The target is a TIGR01440 family protein from Fibrobacter.

Target sequence: MAGITYEIDDKNVVEQIRNDAMNAAKELVEKAHLTAGQIVVIGCSTSSTLGNDIGSHSVPEVGKAIFEGLSSVFKPLGINIAAQCCEHLNRAIIVEHAAVPNAEIVNVVPQPKAGGSFATACYSAFEHPVAIEHIKADAGLDIGGTLIGMHLKEVAVPVHMQLTHIGKAILIAARTRPKFIGGERAHYDESLKDGYPKF

Starting nanobody, numbered sequentially along the chain: EVQLVESGGGLVQPGRSLTLSCAASGFDAEIFYMGWYRQAPGKQRELVAAIRFKRIYYADSVKGRFTISRDNAKNSIYLQMNSLRPEDTALYYCARAAYSDYDEFDVWGQGTQVTVSS

Modelled complex:
Amino acid sequence: MAGITYEIDDKNVVEQIRNDAMNAAKELVEKAHLTAGQIVVIGCSTSSTLGNDIGSHSVPEVGKAIFEGLSSVFKPLGINIAAQCCEHLNRAIIVEHAAVPNAEIVNVVPQPKAGGSFATACYSAFEHPVAIEHIKADAGLDIGGTLIGMHLKEVAVPVHMQLTHIGKAILIAARTRPKFIGGERAHYDESLKDGYPKF
Amino acid sequence: EVQLVESGGGLVQPGRSLTLSCAASGFDAEIFYMGWYRQAPGKQRELVAAIRFKRIYYADSVKGRFTISRDNAKNSIYLQMNSLRPEDTALYYCARAAYSDYDEFDVWGQGTQVTVSS
Repeated sequence: MAGITYEIDDKNVVEQIRNDAMNAAKELVEKAHLTAGQIVVIGCSTSSTLGNDIGSHSVPEVGKAIFEGLSSVFKPLGINIAAQCCEHLNRAIIVEHAAVPNAEIVNVVPQPKAGGSFATACYSAFEHPVAIEHIKADAGLDIGGTLIGMHLKEVAVPVHMQLTHIGKAILIAARTRPKFIGGERAHYDESLKDGYPKF
Repeated sequence: EVQLVESGGGLVQPGRSLTLSCAASGFDAEIFYMGWYRQAPGKQRELVAAIRFKRIYYADSVKGRFTISRDNAKNSIYLQMNSLRPEDTALYYCARAAYSDYDEFDVWGQGTQVTVSS
């Protein structure tokens, strides 16, 4: 079998996925009221974007396209991407060191087959990438049912997105708000009721 | 390089219409608050209208007469000004907010003059 052939349909699918990712990021920024310095956790199954039935050679290219689409929106706005690795790396987070200067760093470099193609693309593109075991992200996108809840601040609140898929992968979005705490006599700060003020 | 270039100002009679244009380059105008400000002689600069994604703001003095819009393909912002009055006479500026709120604008155009006079 001679080398890999790039079909025109495969390139069109990758470009569609890039645009879907860009549009998902725009919608999340708007609906979650994201601001500079905040962190968005991204869980991404690139095989799910192709429906598990199509494309044997485009998985790393899809991971890169999704990163480029998301970053085209988040980076100019000063919003940080935290990439969730697959379960093979215990869903460790790849993030810019500057976004988490006090986090305990762990030593792992994601690979397409151990970490996933999206996390690998992020690691390659970040200026000072680090791996950490835990993060409490301000918001998140789950691309393909990867289950991002373990890395969201409490309380995660579903975001109703007009965009329902990236490629063929189901898209779920979340924002967060401060947890109400206390009992019958508690009083609350109204500025924290449904999100975070600009600090 | 981040730039904003306004056009479309001019002299018009009261009750007429005028469309201002603002071409943005070096950034995606959809994801920032983009606004139109105006400054009449001897007055403070005031925000007239702003747009980000699907959110739109108008000053009370122009509601129902002015419409802000964006053409993403041209990366441009417009201000359609209908039923113009002499008090709309001002230098009109296109501006970009720094990040998330339209009270901290960091990029400004050169301005385009609108004069409403008989």

Every structure and binding change here comes from computation on predicted interfaces, and none is measured.

## Mutant 1: E30W/R52F

We begin with E30W/R52F, and the result is a large predicted loss of binding. In the starting design, our first template, the binder's E30 in CDR1 lies against target K26 and forms a salt bridge with it. R52, in CDR2, grazes target V29 and L77. The mutant cannot be placed reliably, so we have no new contacts to read. Losing the charge pair is a plausible cost, but we cannot separate the two substitutions. We keep the template.

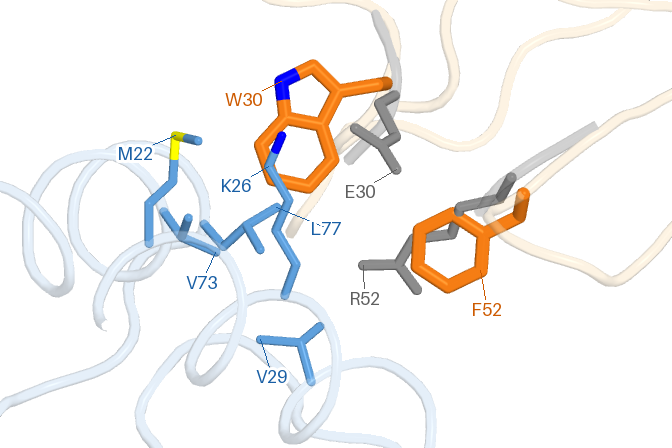
E30W/R52F laid onto the template's pose, with old side chains in gray, new ones in orange, and target residues, including K26, V29 and L77, in blue. In every panel, a dashed line is a polar contact in that particular model; the text counts only contacts that most of the models share.

## Mutant 2: F32W/Y99F/S100D/E104D

F32W/Y99F/S100D/E104D is predicted to impair binding severely. In the template, CDR1's F32 rests on target P76 and L77. In CDR3, Y99 covers target A36 and L77, S100 brushes target T35, and E104 pairs with target K198. No dependable bound structure emerges for the mutant. A larger ring may crowd the hydrophobic patch, or a new charge may sit poorly beside it, but neither idea is tested alone. All four are discarded.

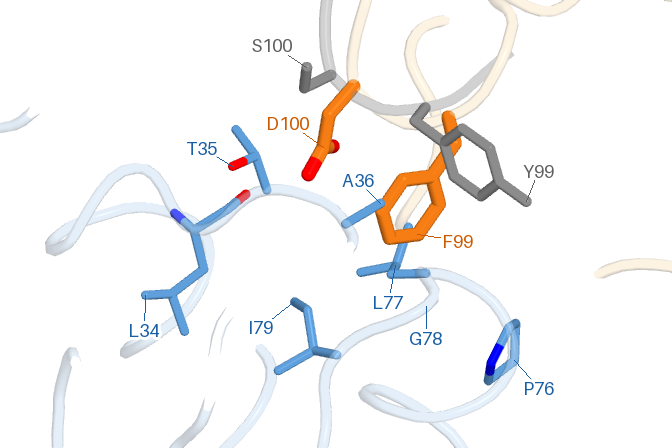
Y99F/S100D overlaid on the template's pose, with target residues including T35, A36 and L77.

## Mutant 3: A98S

With A98S, predicted affinity is essentially unchanged. This CDR3 position makes no lasting contact with the target as either alanine or serine. Elsewhere, the binder's D103 gains a salt bridge to target K198, while its E30 stops packing against target K26. Those shifts may offset each other, and the template stays as it is.

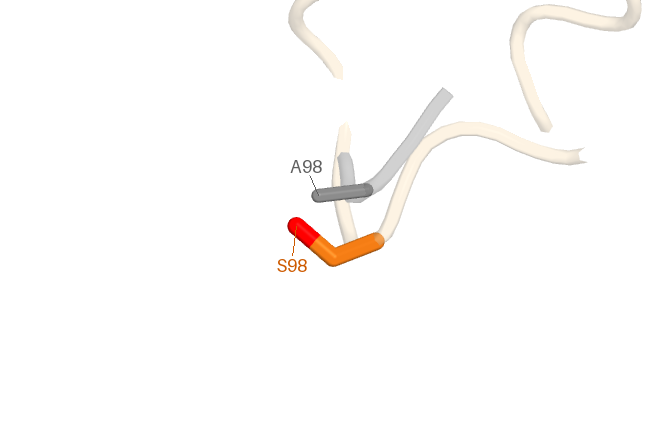
A98S, with no target residue near enough to draw.

## Mutant 4: Y102L

Next comes Y102L, and the modelled interaction gets stronger. An aromatic side chain in CDR3 becomes a smaller aliphatic one. Neither holds a contact with the target, so the contacts do not explain the gain, although an effect on loop shape is possible. Y102L joins the template.

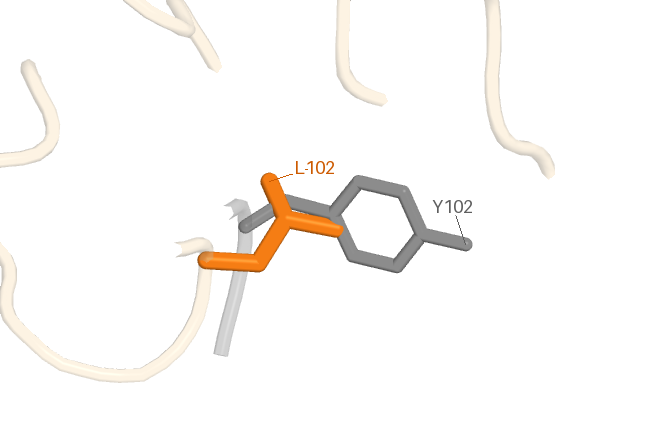
Y102L, shown without target residues because none lies close by.

## Mutant 5: F105Y

F105Y leaves predicted binding about where it was. It adds a hydroxyl to a CDR3 ring that does not engage the target before or after. The binder's I31 loses its contact with target P76, apparently at little cost. We retain phenylalanine.

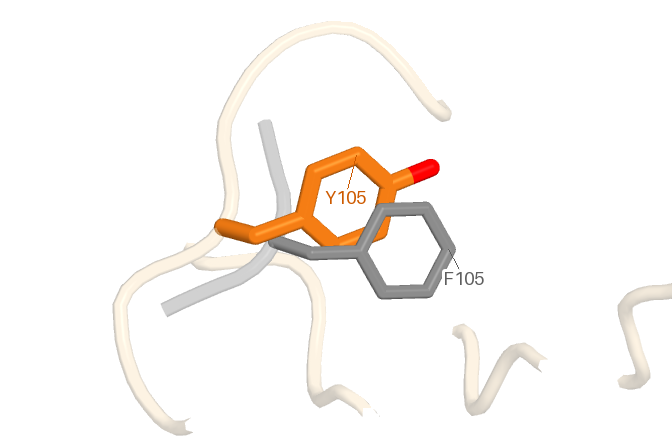
F105Y, with no target residue in drawing range.

## Mutant 6: S100A

S100A brings neither a predicted gain nor a loss. The CDR3 serine lightly touches target L34 and T35, and alanine keeps only the glancing contact with L34. The serine's hydroxyl therefore seems to contribute little at this edge of the interface. The template is unchanged.

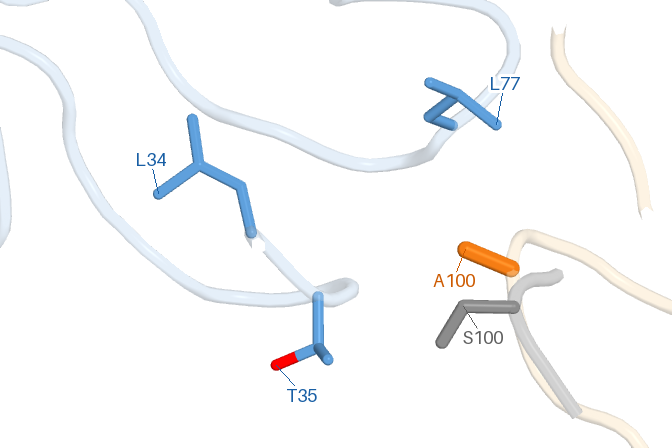
S100A beside target L34, T35 and L77.

## Mutant 7: Y99P/E104R

Predicted affinity increases with Y99P/E104R, both in CDR3. Where tyrosine lay across target A36 and L77, proline sits against L77 alone. The binder's E104 has no persistent partner in this template, and arginine finds none either. Two other contacts disappear: binder I31 with target P76, and the salt bridge from binder D101 to target K198.

So a design can shed contacts and still fare better. Proline restricts the backbone and may hold the loop in a useful shape, though this mutant alone cannot divide the credit. We carry both substitutions forward.

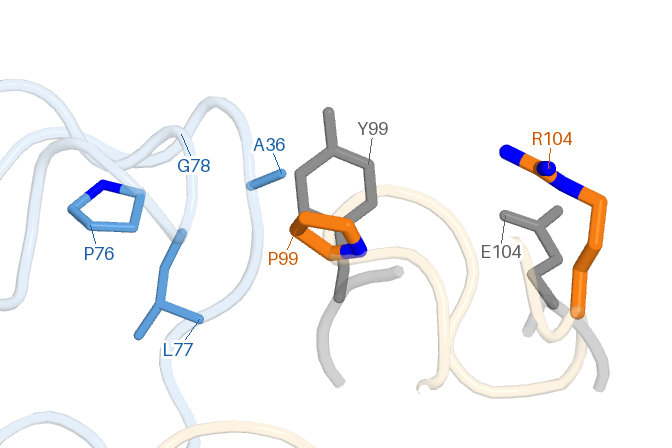
Y99P/E104R with target A36, P76, L77 and G78.

## Mutant 8: D28E

After D28E, the modelled interaction is about as strong as before. Aspartate and glutamate at this CDR1 position both form a salt bridge with target K26. The flexible lysine can presumably meet a carboxylate at either length. D28 stays in the template.

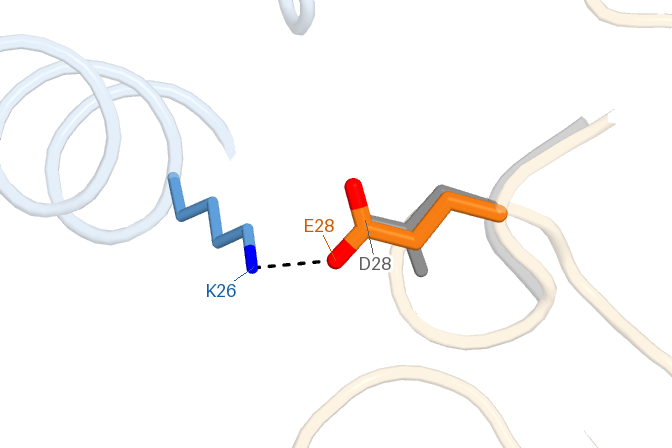
D28E next to target K26.

## Mutant 9: M34V/R55S/S100V/D103T

M34V/R55S/S100V/D103T is predicted to improve binding. In CDR2, R55 had a hydrogen bond to target H33, and serine makes no regular contact in its place. In CDR3, V100 skims target A36 just as serine did. Binder positions 34, in CDR1, and 103, in CDR3, have no stable target partner before or after. These contacts offer no clear explanation, and no single substitution can claim the gain. All four enter the template.

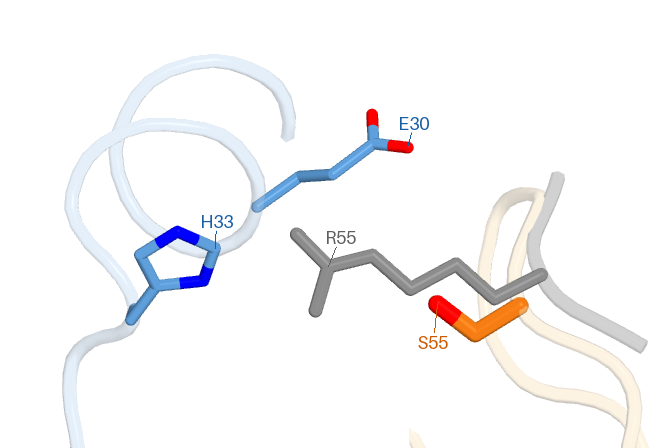
R55S with target E30 and H33.

## Mutant 10: D28I/R52K/K54E/V100L

With D28I/R52K/K54E/V100L, predicted affinity decreases sharply. The binder's position 28 trades its salt bridge to target K26 for faint contacts with target M22, S72 and V73. K52 loses the light contacts that arginine made with target V29, L34 and L77. K54E puts a negative charge near the target's E30, where there had been a positive one.

L100 does settle more fully against target A36, but the binder shifts and its I31 comes away from target K26. A broken charge pair and a new repulsion are likely contributors, although neither is isolated. We keep none of these substitutions.

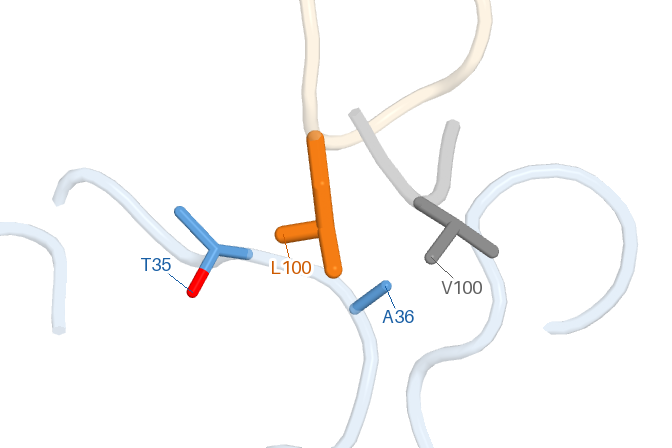
V100L beside target T35 and A36.

## Mutant 11: A98S

A98S, made on the current template, gives a predicted gain. Again, neither alanine nor serine keeps up a contact with the target, so the cause is not visible at the interface. The same substitution was neutral in mutant 3, but several residues have changed since, including its neighbour, now P99. Serine may suit the remodelled CDR3 better, which suggests that a neutral result holds only for the background in which it was obtained. S98 becomes part of the template.

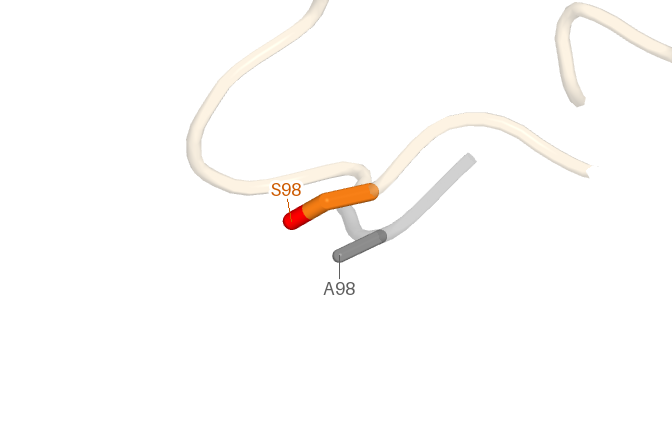
A98S, with no target residue close enough to appear.

## Mutant 12: I31V/R52M/F53H/P99W

The modelled interaction gets much weaker with I31V/R52M/F53H/P99W. In the template, I31 nestles against target K26, V73 and L77, and F53 lies over target K26, V29 and E30. P99 meets target L77, while R52 makes only marginal contacts. The mutant's placement is too uncertain to describe. Shortening I31, making position 53 more polar and replacing proline with a bulky ring could each disturb the hydrophobic fit. The template stands.

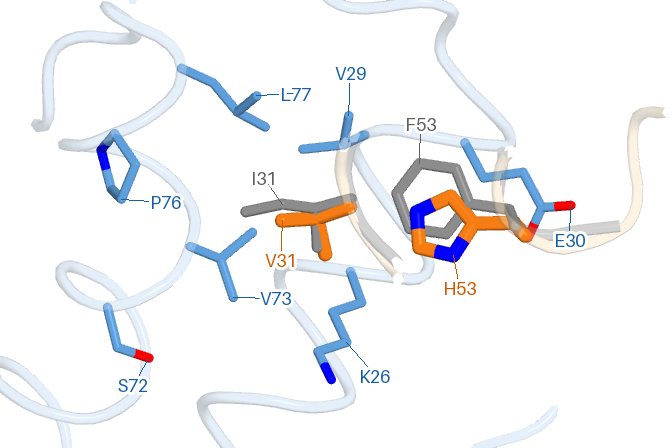
I31V/F53H superimposed on the template's pose, with target residues including K26, V29, E30, V73 and L77.

## Mutant 13: K54R

K54R makes no appreciable difference to predicted affinity. Lysine in CDR2 only just reaches the target's E30, whereas arginine forms a salt bridge with it. Why does that not help? Charged groups give up water and freedom of movement when they pair, and those costs may cancel the benefit here. We stay with lysine.

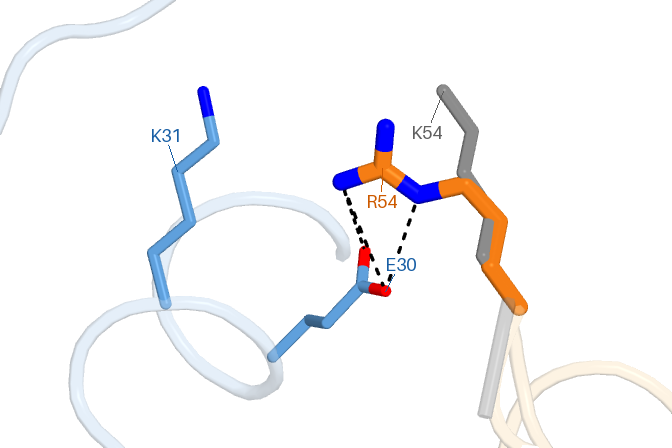
K54R with target E30 and K31.

## Mutant 14: P99Y

P99Y, which restores the starting residue, causes a large predicted loss. Proline sat against target L77, but tyrosine finds no consistent contact, and the binder moves on the target. This single substitution shows that the current template depends on position 99. Tyrosine did reach the target in earlier templates, so the likely reading is that the loop as it now stands relies on proline's constraint. P99 remains.

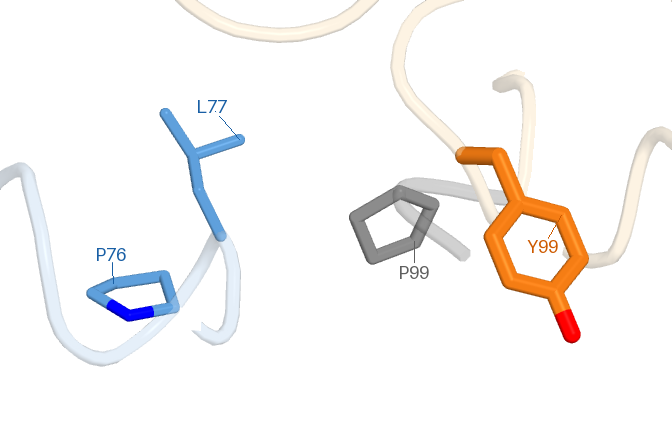
P99Y near target P76 and L77.

## Mutant 15: F53M

F53M is predicted to impair binding greatly. Methionine in CDR2 touches the same target residues as phenylalanine: K26, V29 and E30. The binder even gains contacts, as I31 reaches target P76 and S55 forms hydrogen bonds with target E30. However, its D28 loses the salt bridge to target K26.

A flat, rigid ring may cover this helix better than a flexible chain does, and may help hold the lysine where D28 can meet it. We keep F53.

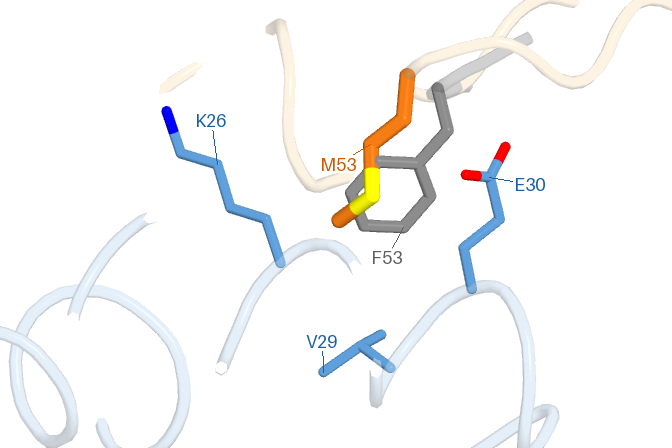
F53M against target K26, V29 and E30.

## Mutant 16: V34M/P99Y/V100A/T103D

For V34M/P99Y/V100A/T103D, predicted affinity decreases steeply. Y99 leans on target A36, giving up proline's contact with target L77. Position 100 exchanges a slight touch on target A36 for one on target L34, and the binder's residue 34 still has no regular partner. D103 gains a salt bridge to target K198, which does not rescue the design. Given mutant 14, losing proline is the leading suspect, though the other substitutions may contribute. The template is retained.

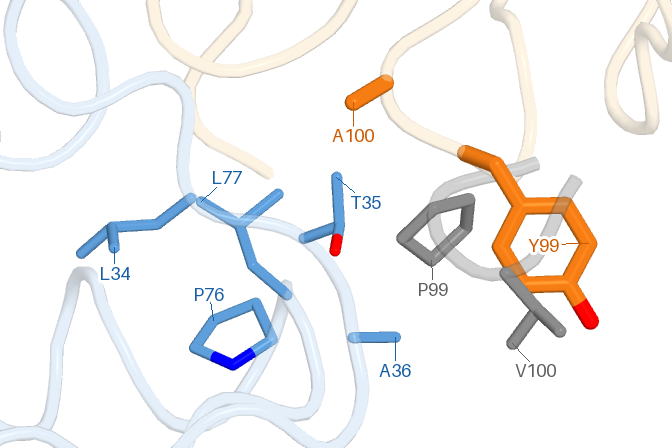
P99Y/V100A with target residues including L34, A36 and L77.

## Mutant 17: I31F/F32Y/F53R/K54F

I31F/F32Y/F53R/K54F makes the modelled interaction far weaker. In the template, I31 and F32 together cover target K26, V73, P76 and L77, while F53 lies on the helix bearing target V29 and E30, with K54 at its edge. No trustworthy arrangement is found for the mutant. Added bulk in CDR1 and a charge in place of the F53 ring could both spoil the fit, but their effects cannot be told apart. These substitutions are dropped.

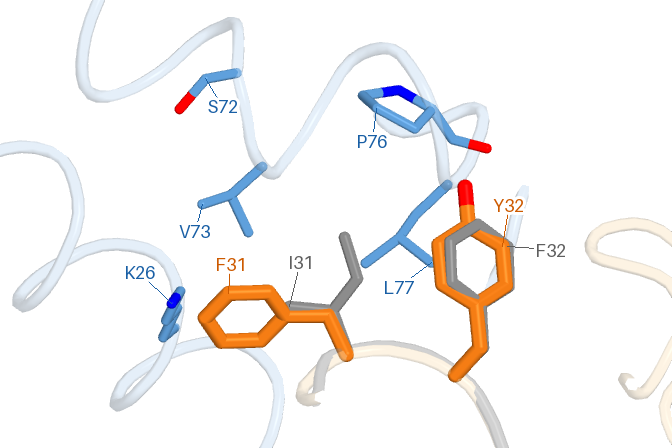
I31F/F32Y laid onto the template's pose, with target K26, S72, V73, P76 and L77.

## The resulting design

The best design overall is mutant 11, which differs from the start by M34V/R55S/A98S/Y99P/S100V/Y102L/D103T/E104R. It shows a large predicted gain over the starting nanobody, with moderate confidence in the modelled interface.

Final sequence: EVQLVESGGGLVQPGRSLTLSCAASGFDAEIFYVGWYRQAPGKQRELVAAIRFKSIYYADSVKGRFTISRDNAKNSIYLQMNSLRPEDTALYYCARASPVDLTRFDVWGQGTQVTVSS

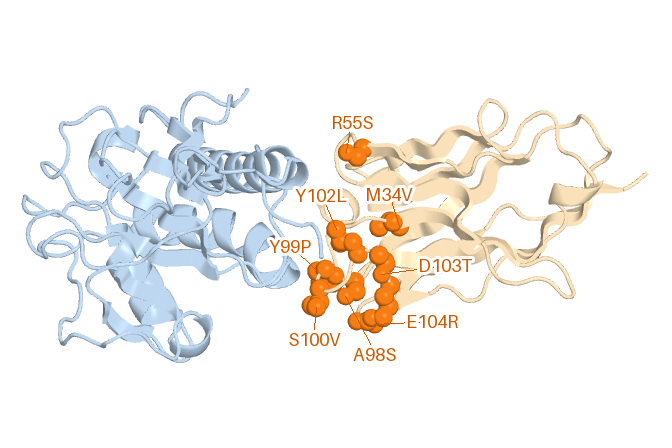
The whole final complex, with the target in pale blue, the binder in pale orange, and side chains that differ from the start as orange spheres.

So what does this target want from a binder? The predictions favor hydrophobic cover for the helical surface around target V29, V73, P76 and L77, with negative charge beside target K26. The binder's D28 and E30 supply that charge, and either acid serves at position 28. Aliphatic I31 and aromatic F32 provide much of the cover, although neither is varied alone. The clearest preferences are for phenylalanine over methionine at binder position 53, and proline over tyrosine at 99.

Around that core, the predictions favor L102 and, in the remodelled CDR3, S98, even though neither has a lasting target contact. They argue against replacing several core side chains together, and against a combination that removes the acid at 28 and points another at the target's E30. Extra salt bridges to target E30 or K198 bring no evident benefit. The favored binder keeps its acids at target K26, its phenylalanine on the helix and its proline against target L77, and is refined in the loop residues around them.